Engineer: The target is a MarR family DNA-binding transcriptional regulator from Eubacteriales: MEQYKETINTFLVEVFHDILRLEEADLARGDFKNLSVHEMHVIEAVNDGNTEGLYSMSEIAAKLNVTASTLTTSVKTLESKGYLIRQKLSKDKRYVRLCLTPLGEKAYSCHRTFHQNLVEGISARLKEDELKTLSTALSTLHEFFHTFQNRNTTSPKEDL

The starting minibinder has 89 residues: STKTFMTIVLFLFFIAAFLYNKGYISEKEAKKIVSILERLAREELAETKDPKNRRNLRKMIRLAEKMKRYPGDLSNFLDFFNIYRSAMN

Where do they meet?

Analyst: The site is mostly helical. Binder helix 1 lies against hydrophobic target residues including I122 and L141, helix 2 runs past target R125, E130 and T133, and helix 4 covers the target's N-terminal stretch. All structures and outcomes here are a model's predictions, untested by experiment.

Engineer: Each round alters the incumbent, the best design so far. What does binder mutation R39W do?

Analyst: It is predicted to be severely damaging. On helix 2, R39 forms a salt bridge with target E130 and a hydrogen bond to the backbone of R125. Tryptophan cannot supply that charge pairing, which may be why the model finds no reliable placement for the variant.

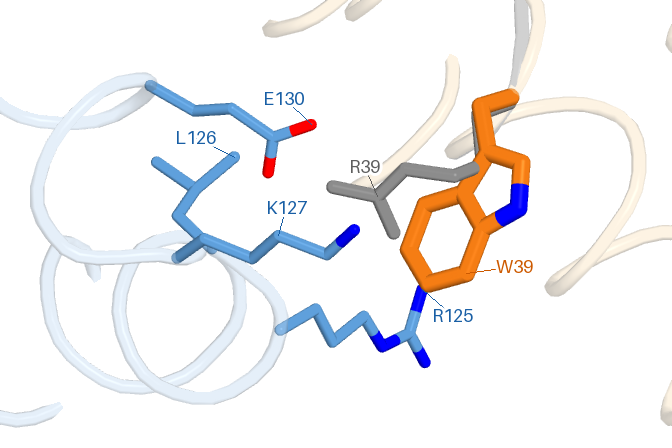
R39W overlaid on the earlier pose near target R125, L126, K127 and E130, with the old side chain gray, the new orange and target residues blue. Only one of the repeated predictions is pictured each time, with dashes for its possible hydrogen bonds; the description keeps to bonds found in a majority of the models.

Engineer: And F80I, on helix 4?

Analyst: It scores above the start and becomes the incumbent. F80 only grazes target F11, whereas isoleucine packs against it, perhaps because the smaller, branched shape fits better. Elsewhere, binder T4 gains contact with target L118, and binder E47 pairs with target R125.

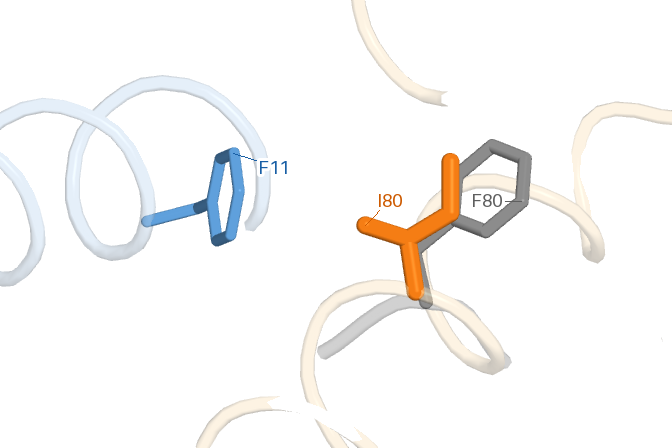
F80I beside target F11.

Engineer: What about K22Q, on helix 1?

Analyst: It is predicted to be tolerated, and the incumbent stays. In this design K22 has no consistent target partner, and glutamine merely brushes target F144, so little seems to be at stake.

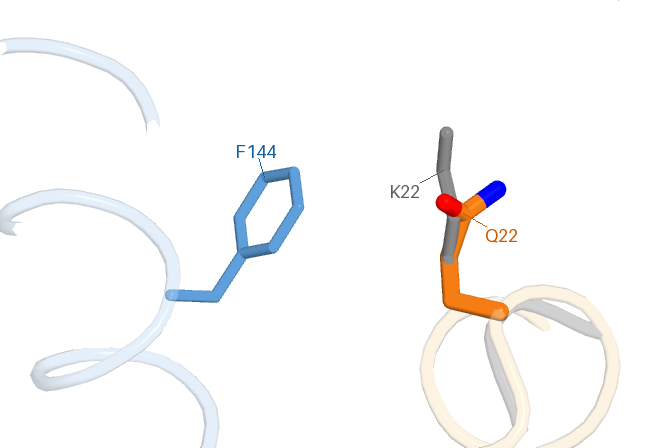
K22Q beside target F144.

Engineer: How does I15Y fare?

Analyst: The variant is far less likely to bind, by the model. I15, on helix 1, nestles against target A137, L138 and L141. Tyrosine is probably too large or polar for that hydrophobic patch, though there is no trustworthy pose to confirm this.

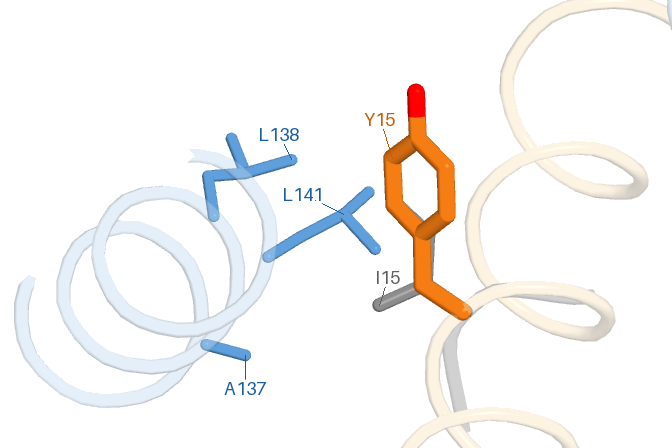
I15Y with target A137, L138 and L141.

Engineer: And K32W, on helix 2?

Analyst: It is predicted to diminish binding. Tryptophan keeps lysine's packing against target T133 and adds a hydrogen bond to it. Binder I33 also reaches T133, but binder I36 loses target L134, suggesting that the bulky ring disturbs the helix's fit.

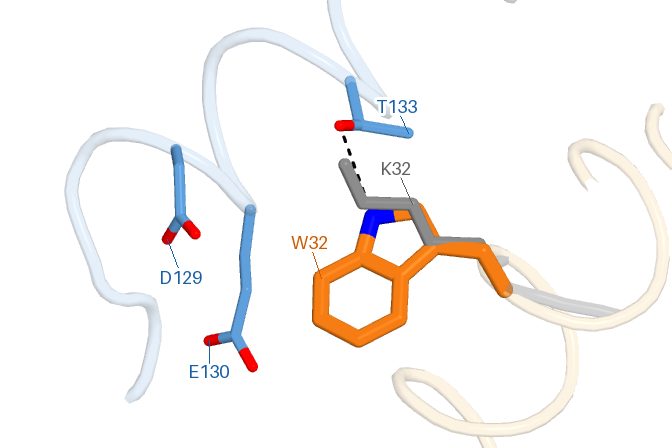
K32W with target D129, E130 and T133.

Engineer: What happens with T7M?

Analyst: It is predicted to boost binding and is carried forward. On helix 1, threonine scarcely reaches target V15. The longer, flexible methionine lies against target I19 and L22, plausibly burying more hydrophobic surface.

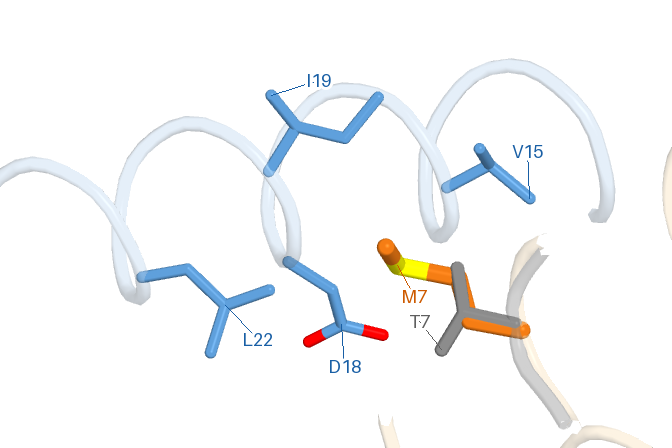
T7M with target V15, D18, I19 and L22.

Engineer: And Y24L, in the loop after helix 1?

Analyst: It scores level with the incumbent and is not kept. Both side chains rest on target T140 and F144, so the aromatic ring appears dispensable. Binder F11 loses target L141 without evident cost.

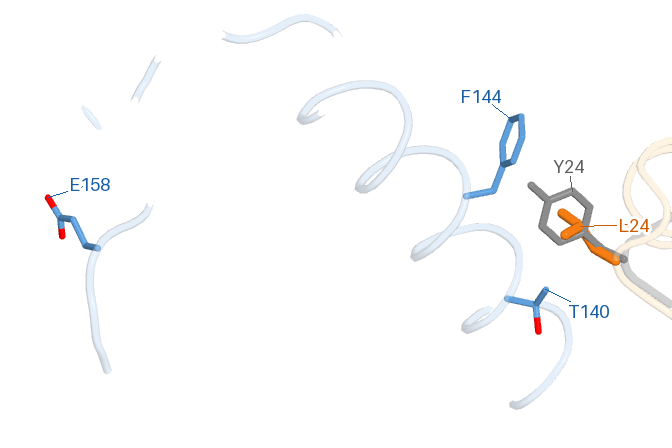
Y24L with target T140, F144 and E158.

Engineer: What about F18Y+L74I+F81Q?

Analyst: The set is predicted to be tolerated, leaving the incumbent in place. Binder Y18 keeps target L141 and F144 and adds I8, while binder I74 keeps target Y4 but loses M1. Binder F81 covers target T7, T10, F11 and E14, of which glutamine retains only T7. Binder R85 gains target E14, and binder F11 loses target L141. These gains and losses may offset each other.

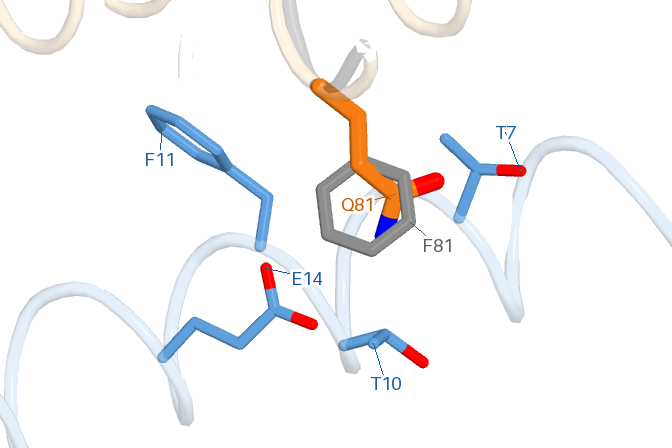
F81Q with target T7, T10, F11 and E14.

Engineer: And F5E, on helix 1?

Analyst: Predicted binding is about unchanged, so F5 stays. Glutamate preserves the contact with target I122 and forms a salt bridge with R125. However, binder E47 loses its own bridge to that arginine and binder V9 loses target I122, so this looks like a trade.

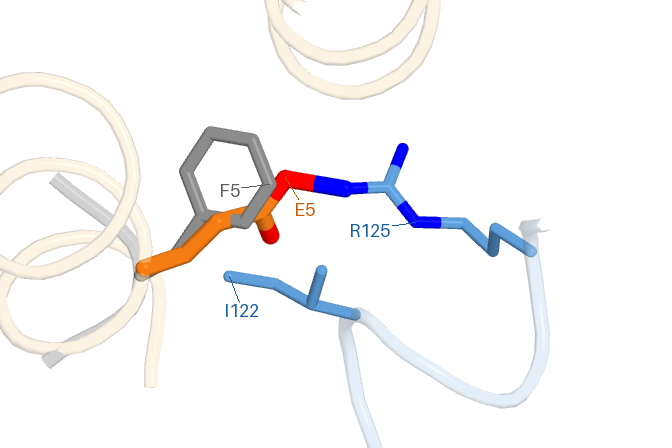
F5E with target I122 and R125.

Engineer: How does F11R+I36L+F81I do?

Analyst: It scores far below the incumbent, with no dependable pose. In the incumbent, binder F11 touches target F11 and L141, binder I36 meets target E130, T133 and L134, and binder F81 covers the target's N-terminal helix. Placing a charged arginine among hydrophobic partners is a plausible cause, but this round does not isolate it.

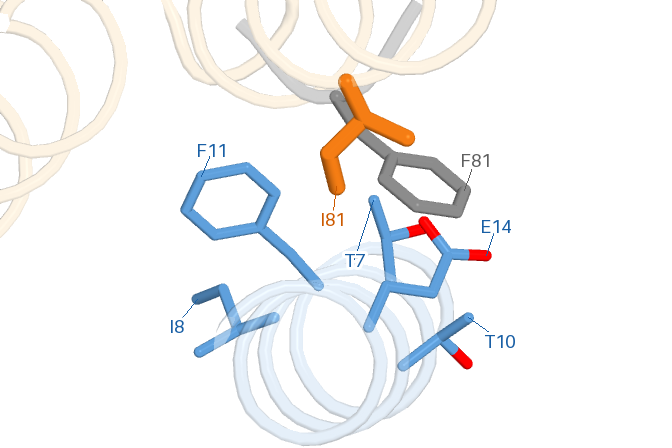
F81I with target T7, I8, T10, F11 and E14.

Engineer: What does K32R do?

Analyst: It is predicted to be neutral and is not adopted. Arginine keeps the packing against target T133 and adds a salt bridge to D129. Such pairs often yield little when water competes for the charges.

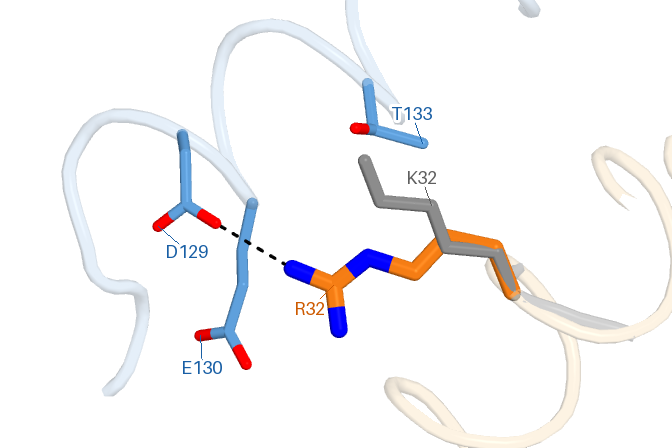
K32R with target D129, E130 and T133.

Engineer: And V9A+F14L+L74F?

Analyst: Together they are predicted to be damaging. Alanine nearly loses valine's contact with target I122. Binder F14 spans target I8, F11 and L12, but leucine reaches only F11, while binder F74 keeps target M1 and Y4. Binder F11 also loses target L141, and binder I15 loses target A137 and L138. Shrinking two side chains may loosen helix 1, though no single mutation can be blamed.

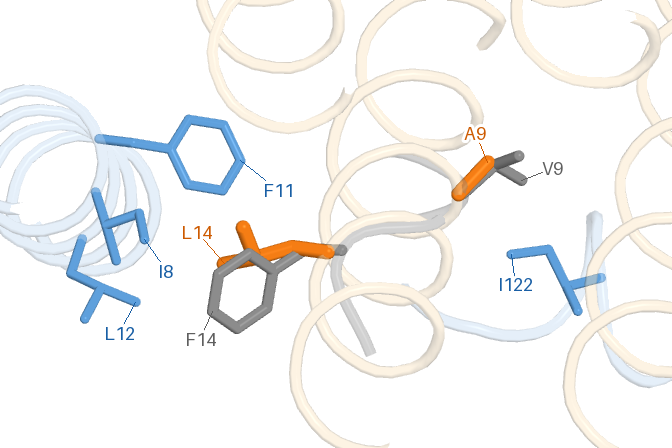
F14L and V9A with target I8, F11, L12 and I122.

Engineer: What about F77D, on helix 4?

Analyst: By the model, this variant is less likely to bind. Aspartate still touches target I8, but putting a charge where a ring meets that nonpolar side chain is probably costly. Binder L74 also loses target M1.

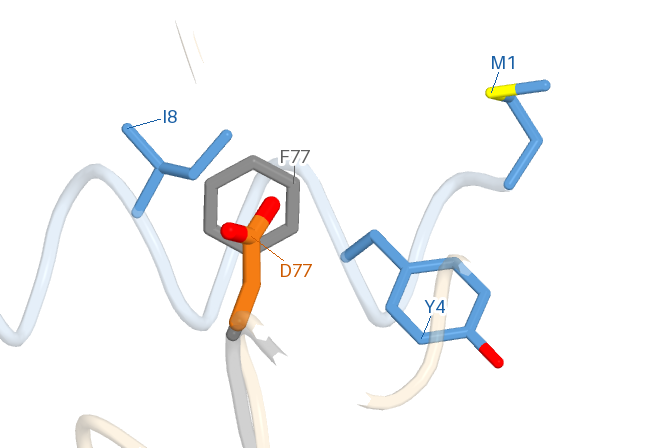
F77D with target M1, Y4 and I8.

Engineer: And I15V+K22Q+Y24L?

Analyst: The combination is predicted to be advantageous and becomes the incumbent. Binder V15 keeps target A137 but gives up L138 and L141. Binder K22, which by now packs against target F144, becomes a glutamine that only skims M1 and F144. Binder L24 retains target T140 and F144. These contacts do not explain the gain. K22Q and Y24L are each neutral in earlier rounds, but I15V never appears alone, so the credit belongs to the set.

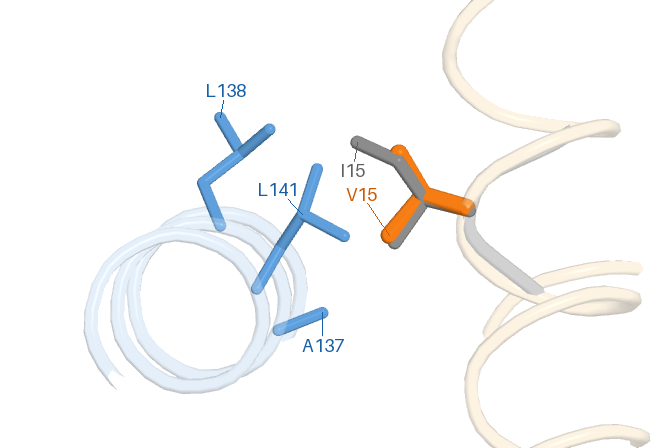
I15V with target A137, L138 and L141.

Engineer: How about F14Y+L24M+L74F?

Analyst: It scores below the incumbent. All three positions keep their target partners, and only binder N21's contact with target M1 disappears, so the cause is unclear. Tyrosine's hydroxyl might sit poorly among target I8, F11 and L12.

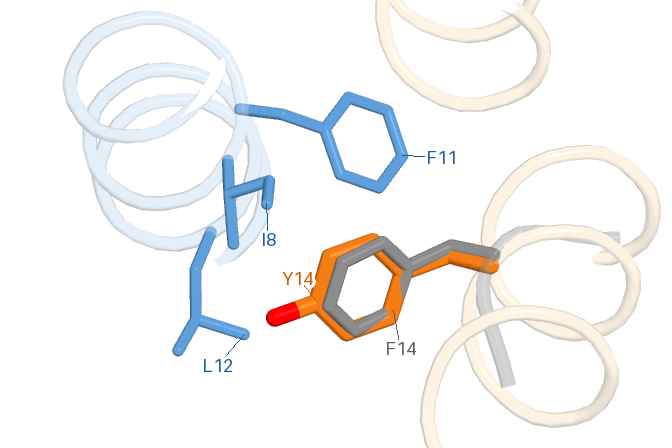
F14Y with target I8, F11 and L12.

Engineer: What does K32R do on this incumbent?

Analyst: Again it is predicted to be tolerated, and lysine stays. Arginine keeps its packing and adds a salt bridge to target D129 and a hydrogen bond to T133, with no apparent benefit.

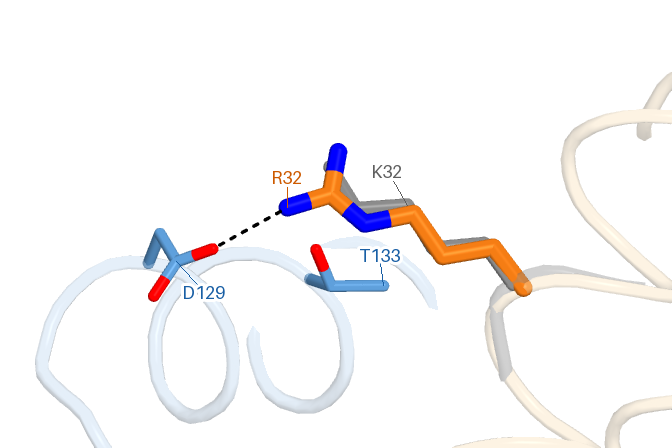
K32R with target D129 and T133.

Engineer: And S75M, on helix 4?

Analyst: The model finds it about as likely to bind, so it is not kept. Methionine packs against target Y4, which serine hardly reaches. Binder N21 loses target M1 and binder Y84 loses target E14, possibly cancelling any gain.

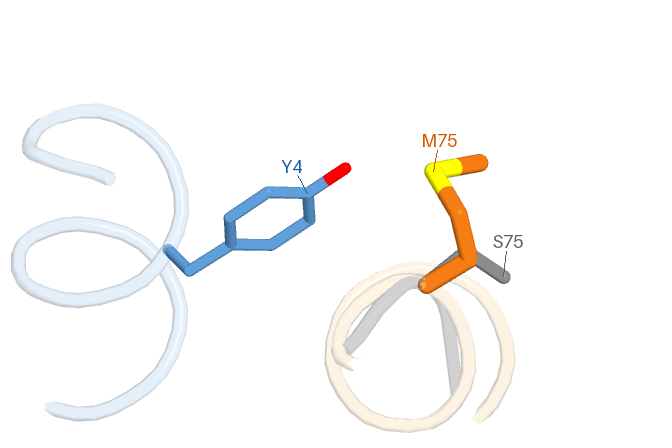
S75M beside target Y4.

Engineer: What about L74F alone?

Analyst: It scores about even, and the incumbent stands. Either side chain covers target M1 and Y4, although binder N21 again loses M1. This suggests that the two damaging sets containing L74F suffer from their other mutations, or from the combination.

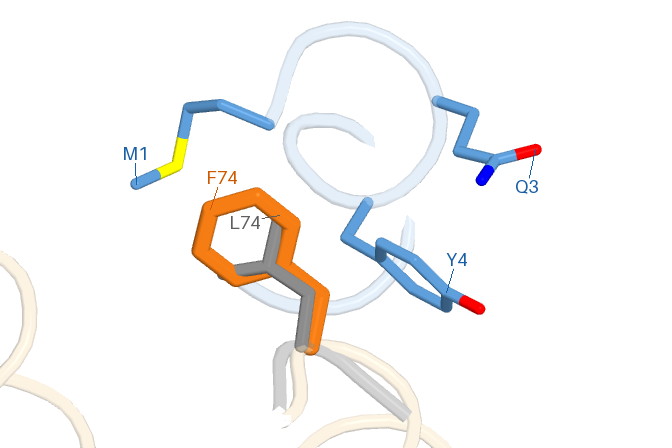
L74F with target M1, Q3 and Y4.

Engineer: Which design comes out on top?

Analyst: The one carrying T7M+I15V+K22Q+Y24L+F80I, which has a confidently predicted interface and scores far above the start: STKTFMMIVLFLFFVAAFLYNQGLISEKEAKKIVSILERLAREELAETKDPKNRRNLRKMIRLAEKMKRYPGDLSNFLDIFNIYRSAMN

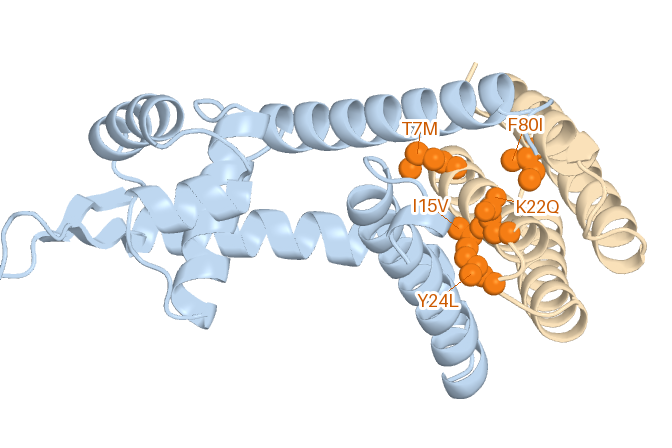
The final complex, with the target pale blue, the binder pale orange and side chains that differ from the start as orange spheres.

Engineer: So what does this target want from a binder?

Analyst: The predictions favor a closely fitted hydrophobic surface with a charged flank. On binder helix 1, that means a long nonpolar side chain at position 7 reaching target I19 and L22, and a compact one at 15 beside target A137. Phenylalanines at binder 11 and 14 look worth keeping, though that evidence comes from combined mutations. On helix 4, the model favors isoleucine at 80 against target F11 and a hydrophobic residue at 77 against target I8. On helix 2, it favors arginine at 39, engaging target E130 and the backbone of R125.

Binder positions 5, 22, 24, 74 and 75 accept some variation, and 32 takes lysine or arginine, but new salt bridges from 5 or 32 bring no predicted gain. The predictions argue against tryptophan at 32 or 39, tyrosine at 15, aspartate at 77 and, less certainly, arginine at 11.